Researcher: A phenylalanine on a helix sits among the hydrophobic side chains of this site, with glutamates and an arginine nearby. The target is a bacterial M67 family metallopeptidase, possibly one domain of it, and the binder is a nanobody, numbered sequentially along its chain.

The target: MIKLTKEIEQEIRREGEKSYPNECCGVLLGASDAQRVTTVARILPIDNAREQDEQYHRFVISADDFLAAERIARRQELEVVGFYHSHPDHPARPSEYDRAHALPFYSYIIVAVAARVAGAFTSWRLSPASKQFEQEDVDAS

The starting binder: QVQLVESGGALVQPGGSLRLSCAASGFIFNVYTIRWYRQAPGKEREWVAGMYVGYDVTSYEDSVKGRFTISRDDARNTVYLQMNSLKPEDTAVYYCNVYGDGTYWGQGTQVTVSS

Co-folded model of the target and the binder:
Amino acid sequence: MIKLTKEIEQEIRREGEKSYPNECCGVLLGASDAQRVTTVARILPIDNAREQDEQYHRFVISADDFLAAERIARRQELEVVGFYHSHPDHPARPSEYDRAHALPFYSYIIVAVAARVAGAFTSWRLSPASKQFEQEDVDAS
Amino acid sequence: QVQLVESGGALVQPGGSLRLSCAASGFIFNVYTIRWYRQAPGKEREWVAGMYVGYDVTSYEDSVKGRFTISRDDARNTVYLQMNSLKPEDTAVYYCNVYGDGTYWGQGTQVTVSS
């Protein structure tokens, strides 16, 4: 399960709509408990301009972007708990590229944006055993 | 259950070297975020170094850059902190920290740098 505020959910949706027809992406900062309930406390948008090529039309967080997010998280006593990105004109489901580049334990939020309108909003975790994404419940309140 | 055990802390002279170890049981390091922290007497715990396996990168607190190196041995399921050119201000209890399906801490190992 992933928990976030309505404000954070809307912020992600707005980024997806604003970036359309390009992907938006960013980092989720928060905490996870022993029951694997993740609470998102803030997001850090990432400039995805380097992903303009259609051949490389996929979400990728660079090492430098990750290290910058990790530094911010540590200063705020938070963790990097996951990532988000948008799927312009595609379903809110992970692609094979997403699965192949995913790490276990992180939450992966996907927002579908059809014709500049944000729609389906899902979250996924990579199972370390199966190496497949498993959908998790989203609680936005 | 995940357990972390640090070892290798000792008393050393300024300019000396130590290698700390963090051995894990109950999981494999190769998919986790791994960090070293330290806590000097009367101070808050501070981050020292991190290894972020999925990104294949390491990072260091400014005062230890060029002196400390984080590394791992997947066959031994162990993370290391090589500490060179040790200074009295490096005196602290050093903690291994892991983020994955939760956050886990070891019990710490004492490093003392004095002449």

How do they meet?

Modeller: Every structure and binding outcome here is a computed prediction, with nothing measured at the bench. That phenylalanine is the target's F66. From the binder's CDR2, Y52 and Y55 both lie against it, while V57 touches target L67. In CDR1, R35 forms salt bridges with target E70 and E79. Binder Y32 and D101 meet target F105, and framework W47 rests against target R74.

Researcher: Taking the starting design as the parent, would it bind better or worse after G54Y and Y55H in CDR2?

Modeller: Far worse, the model predicts. Binder G54 only grazes target L103, but Y55 covers target I61, S62, A63, F66 and L103. The mutant has no reliable docked position. A smaller, more polar histidine may suit that greasy patch poorly, or tyrosine may crowd the glycine's spot; the pair can't be separated.

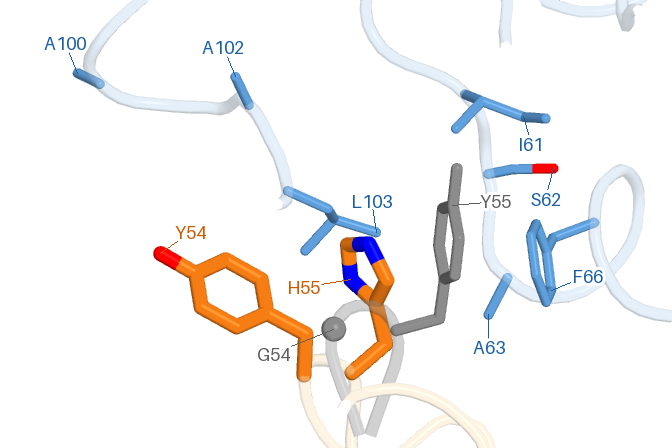
Binder G54Y and Y55H near target I61, F66 and L103, with old side chains gray, new ones orange and target residues blue. Throughout, dashed lines are the polar contacts of just the one model drawn; the description keeps to bonds found in a majority of the models.

Researcher: Will the target be bound less tightly after Y32M in CDR1?

Modeller: No, more tightly, by prediction. The tyrosine leans on target F105, whereas methionine reaches L103, P104 and Y106. A flexible, nonpolar chain plausibly fits this loop better, even though binder Y52 loses its hydrogen bond to target E70. This mutant becomes the parent.

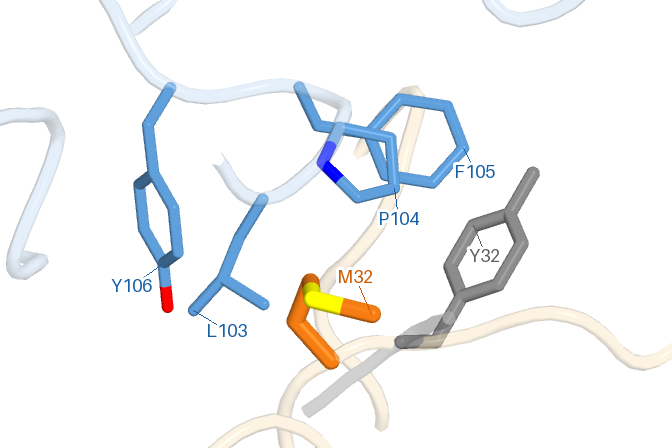
Binder Y32M beside target L103, P104, F105 and Y106.

Researcher: How does R35G, also in CDR1, change binding?

Modeller: It is predicted to erode binding severely. Glycine has no side chain to replace the arginine's salt bridges with target E70 and E79, and the model finds no convincing complex. Those charge pairs may anchor the binder.

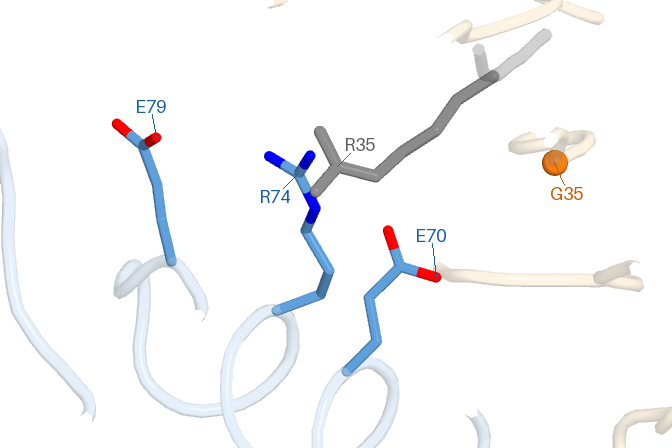
Binder R35G with target E70, R74 and E79.

Researcher: Will R35Y, with Y99L in CDR3, let the binder engage the target more strongly?

Modeller: No, less strongly, in the model. Binder Y35 lies against target R74 and hydrogen-bonds to it, but the salt bridges are gone. Binder Y99 touches target E79 and Y106, while leucine there finds no lasting partner. New contacts elsewhere, such as binder N30 with target P128, apparently don't compensate. Either substitution could contribute to the loss.

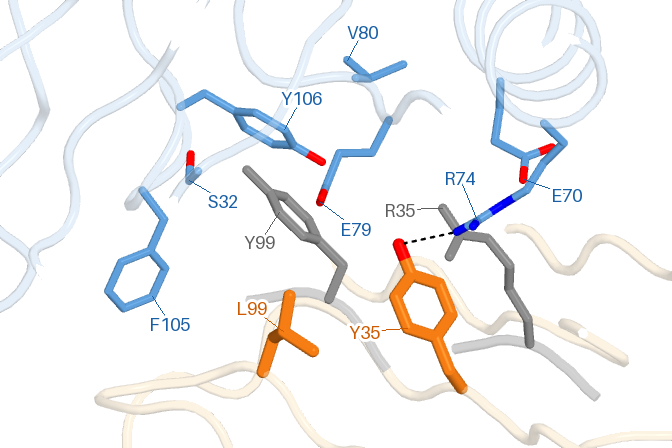
Binder R35Y and Y99L among target E70, R74, E79 and Y106.

Researcher: Is the R35E mutant a weaker or stronger partner for the target?

Modeller: Much weaker, the prediction says. It puts a negative charge where arginine pairs with target E70 and E79, and no trustworthy binding arrangement emerges. Repulsion between the carboxylates probably adds to the loss of the salt bridges.

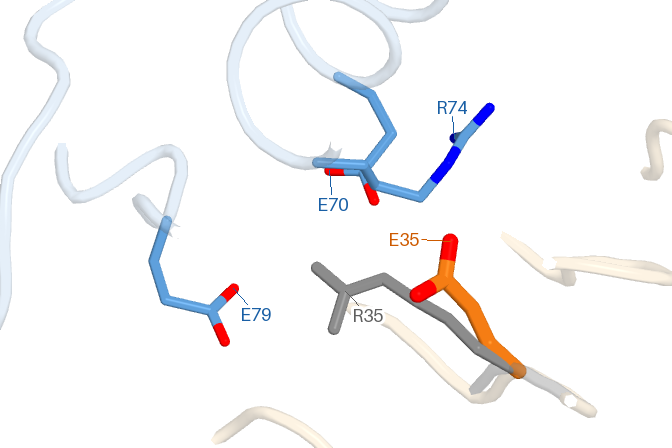
Binder R35E, laid onto the parent's pose, with target E70, R74 and E79.

Researcher: Is the binder worse than the parent after Y99R?

Modeller: No, it should bind about the same. Arginine gives up the tyrosine's contact with target Y106, but forms a salt bridge with E79 and a hydrogen bond to the V80 backbone. Meanwhile, binder M32 loses target P104 and binder D101 loses target F105. Gains and losses may cancel, and the parent keeps Y99.

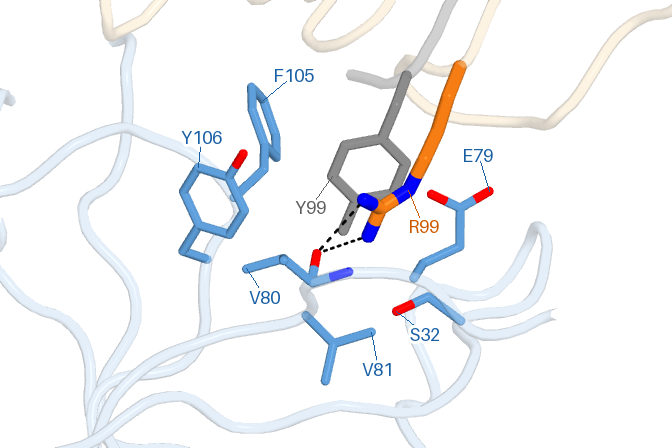
Binder Y99R near target E79, V80 and Y106.

Researcher: Would it bind better or worse after T33L in CDR1?

Modeller: Much worse, according to the model. The threonine only brushes target F66, E70 and Y106, yet with leucine the binder has no dependable placement. So light a contact doesn't explain so large a drop. Leucine may fit awkwardly here, or threonine may help shape the loop.

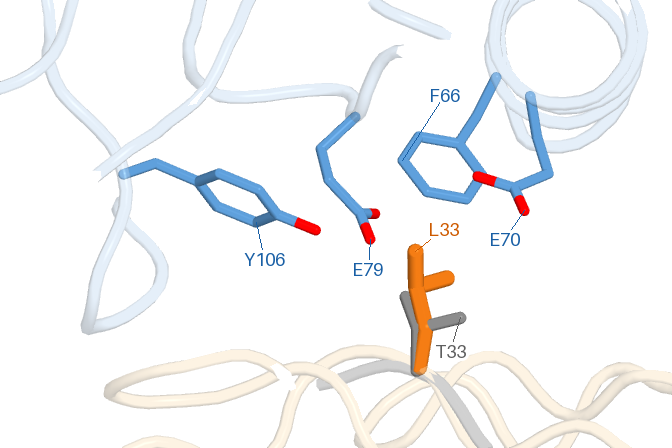
Binder T33L, laid onto the parent's pose, near target F66, E70 and Y106.

Researcher: Will the target be bound less tightly after R35N?

Modeller: Yes, far less tightly, as modelled. Asparagine is polar but short and neutral, and it merely skims target R74 instead of bridging E70 and E79. The binder shifts, with its Y52 and V57 leaving target L67 and its Y55 leaving A63. Position 35 seems to help hold CDR2 against the helix.

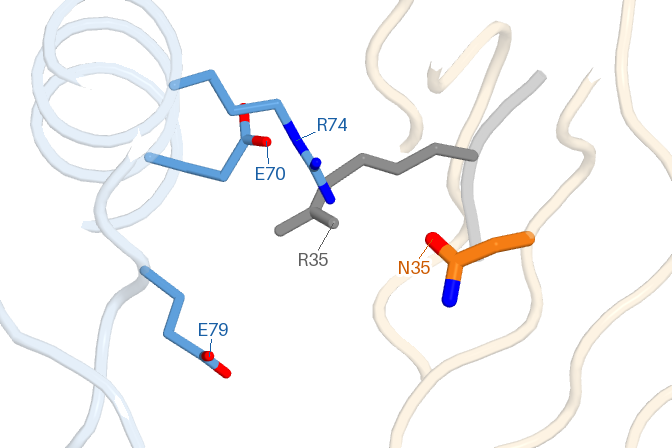
Binder R35N with target E70, R74 and E79.

Researcher: What does Y52R in CDR2 do to binding?

Modeller: It erodes predicted binding. The tyrosine lies along target F66, L67 and E70 and hydrogen-bonds to R74. Arginine keeps F66 and reaches L103, but loses the rest and makes no salt bridge with E70. Binder Y55 also slips off target S62 and A63. A flat ring with a hydroxyl probably suits this partly greasy, partly charged helix better.

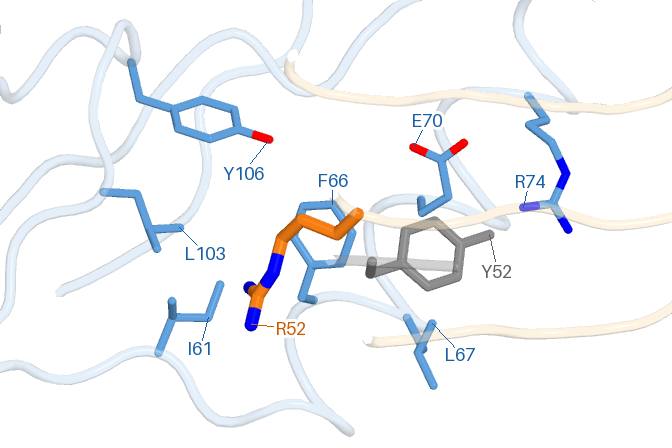
Binder Y52R among target F66, L67, E70, R74 and L103.

Researcher: Will Y99S let the binder engage the target more strongly?

Modeller: No, about as strongly, the model suggests. Serine replaces the ring's contacts with target E79 and Y106 by a hydrogen bond to E79. With both serine and arginine tolerated, this parent doesn't seem to need a ring there. It stays unchanged.

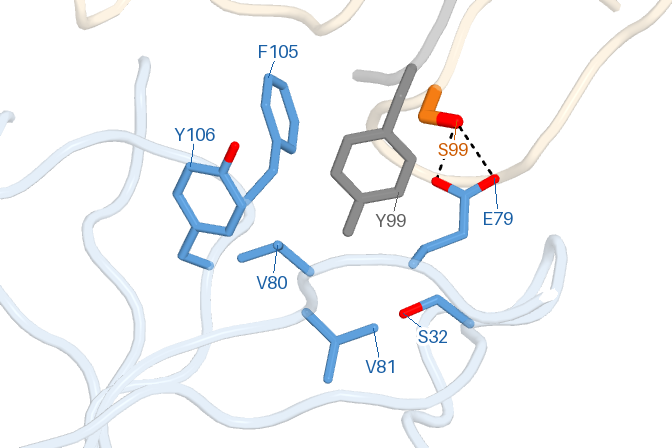
Binder Y99S near target E79 and Y106.

Researcher: Is the mutant with M32R and Y55W a weaker or stronger partner?

Modeller: Stronger, it appears from the prediction. Binder position 32 trades target L103 and P104 for F105, hydrogen-bonding to its backbone, and stays against Y106. Tryptophan at 55 keeps target I61, A63, F66 and L103, loses S62, adds F83 and hydrogen-bonds to Y106. The larger ring may fill the hydrophobic patch more fully, while arginine offers both a long chain and a polar tip. Neither can take the credit alone, and both go into the new parent.

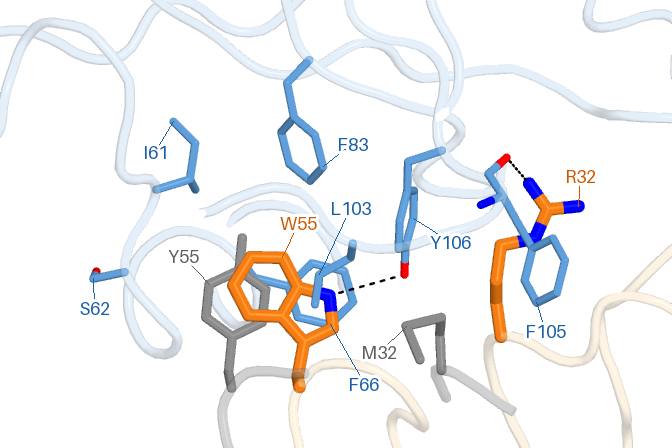
Binder M32R and Y55W with target F66, F83, L103, F105 and Y106.

Researcher: Is the binder worse than this parent after R32K?

Modeller: No, its predicted binding is about the same. Lysine still lies along target F105 and Y106, though without the hydrogen bond to the F105 backbone. That bond looks dispensable, and a long, positively charged chain may be enough. The parent retains R32.

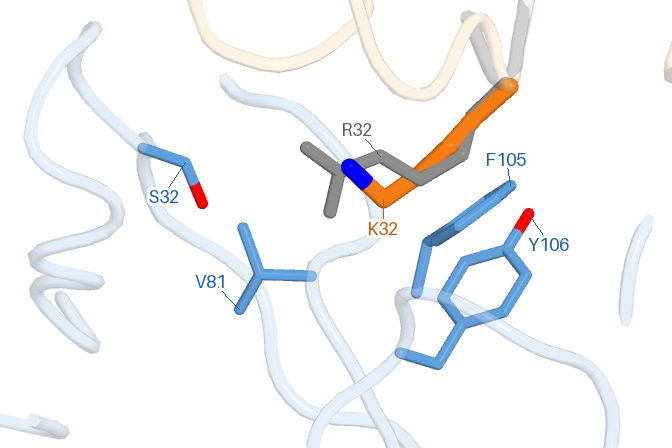
Binder R32K beside target F105 and Y106.

Researcher: Would it bind better or worse after Y99F?

Modeller: Better, in the prediction. In this parent, binder Y99 rests against target E79 and hydrogen-bonds to target S32, including its backbone. Phenylalanine keeps only the E79 contact. Elsewhere, binder W55 gains target S62, and binder Y52 loses a hydrogen bond to target E70. The contacts don't readily explain the gain, though the hydroxyl's bonds may not repay the cost of shedding water. F99 is carried forward.

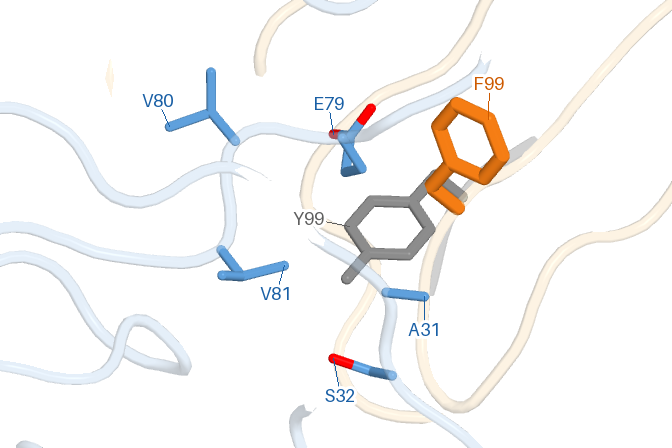
Binder Y99F near target S32 and E79.

Researcher: Will the target be bound less tightly after R32L and F99H?

Modeller: Yes, much less tightly, the model indicates. Binder R32 now hydrogen-bonds to target S32 and touches F105 and Y106; leucine keeps only F105. Histidine at 99 hydrogen-bonds to target E79 and touches Y106, but binder R35 loses its salt bridge with E79 and its contact with R74. Disturbing that arginine could be the cost, though it can't be pinned on either substitution.

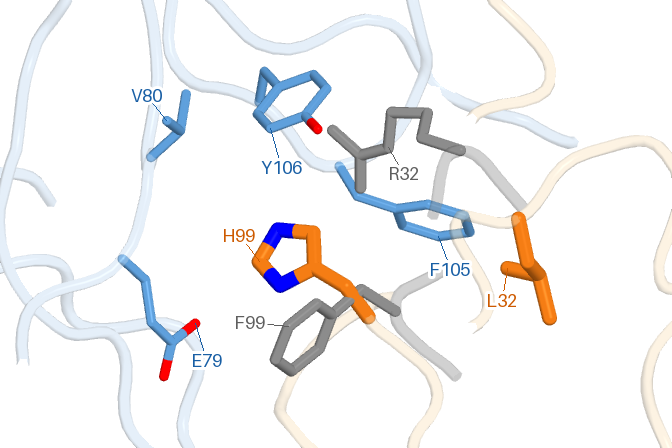
Binder R32L and F99H, with the parent laid onto the new pose, near target E79, F105 and Y106.

Researcher: How does R35I change binding?

Modeller: It is expected to erode binding sharply. The arginine bridges target E70 and E79 and lies against R74, whereas isoleucine hardly reaches E70. Binder D101 also loses its backbone hydrogen bond with target A34. Hydrophobic bulk seems no replacement for length and positive charge.

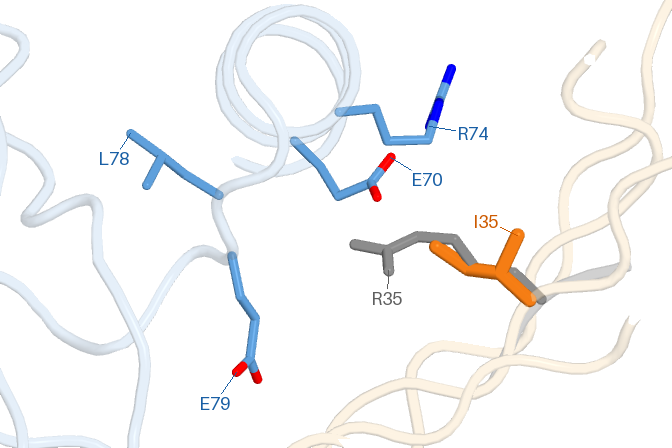
Binder R35I with target E70, R74 and E79.

Researcher: Will T33Y with F99Y let the binder engage the target more strongly?

Modeller: No, less strongly, as computed. Where threonine just grazes target E70, Y33 meets F66 and Y106 and hydrogen-bonds to Y106 and the V80 backbone. Binder Y99 keeps target E79 and regains the bond to the target S32 backbone. However, hydrogen bonds from binder Y52 to target R74 and from binder D101 to target A34 disappear. Since F99Y reverses a favorable substitution, T33Y isn't necessarily to blame.

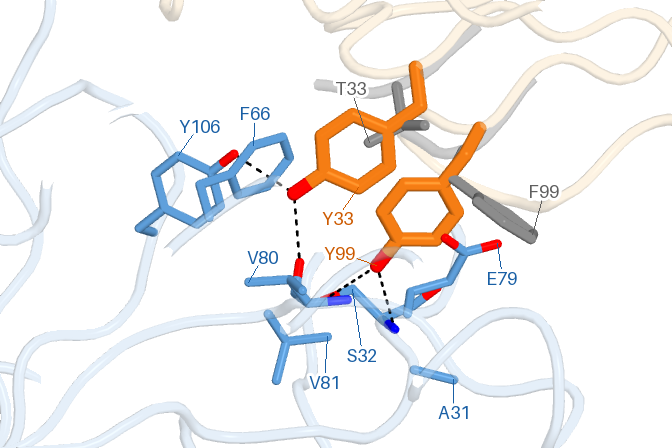
Binder T33Y and F99Y among target S32, F66, E79, V80 and Y106.

Researcher: Which design comes out best overall?

Modeller: The parent carrying Y32R, Y55W and Y99F relative to the start. It is predicted to bind far better than the starting design, with a confidently modelled interface.

Its sequence: QVQLVESGGALVQPGGSLRLSCAASGFIFNVRTIRWYRQAPGKEREWVAGMYVGWDVTSYEDSVKGRFTISRDDARNTVYLQMNSLKPEDTAVYYCNVFGDGTYWGQGTQVTVSS

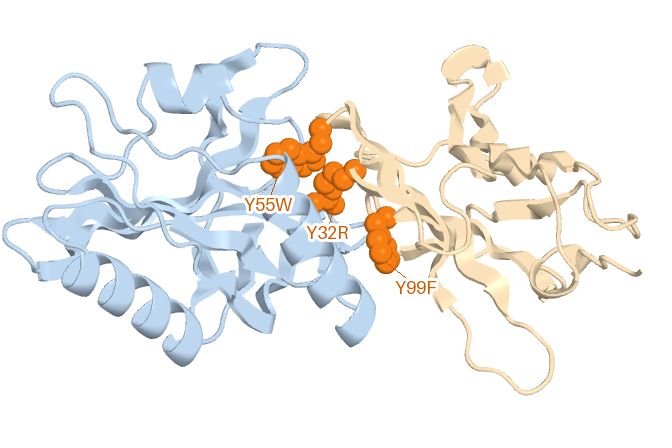
The whole final complex, with the target pale blue, the binder pale orange and side chains that differ from the start as orange spheres.

Researcher: What does this target want from a binder?

Modeller: Above all, the predictions favor arginine at binder position 35, bridging target E70 and E79. They favor tyrosine at 52 along the helix, and a large aromatic at 55 over the patch around target F66, with tryptophan in the best design. At 32 they favor a long, flexible side chain against the target loop holding F105 and Y106, with arginine and lysine comparable. Position 99 is more tolerant, but phenylalanine beside target E79 does better than tyrosine.

They argue against replacing binder R35, as every mutant lacking it fares worse, and against arginine at 52 or leucine at 33. Keeping T33 and G54 is the cautious choice, though G54 is only changed as part of a pair. Extra hydrogen bonds are not reliably rewarded, particularly when established contacts are lost along the way.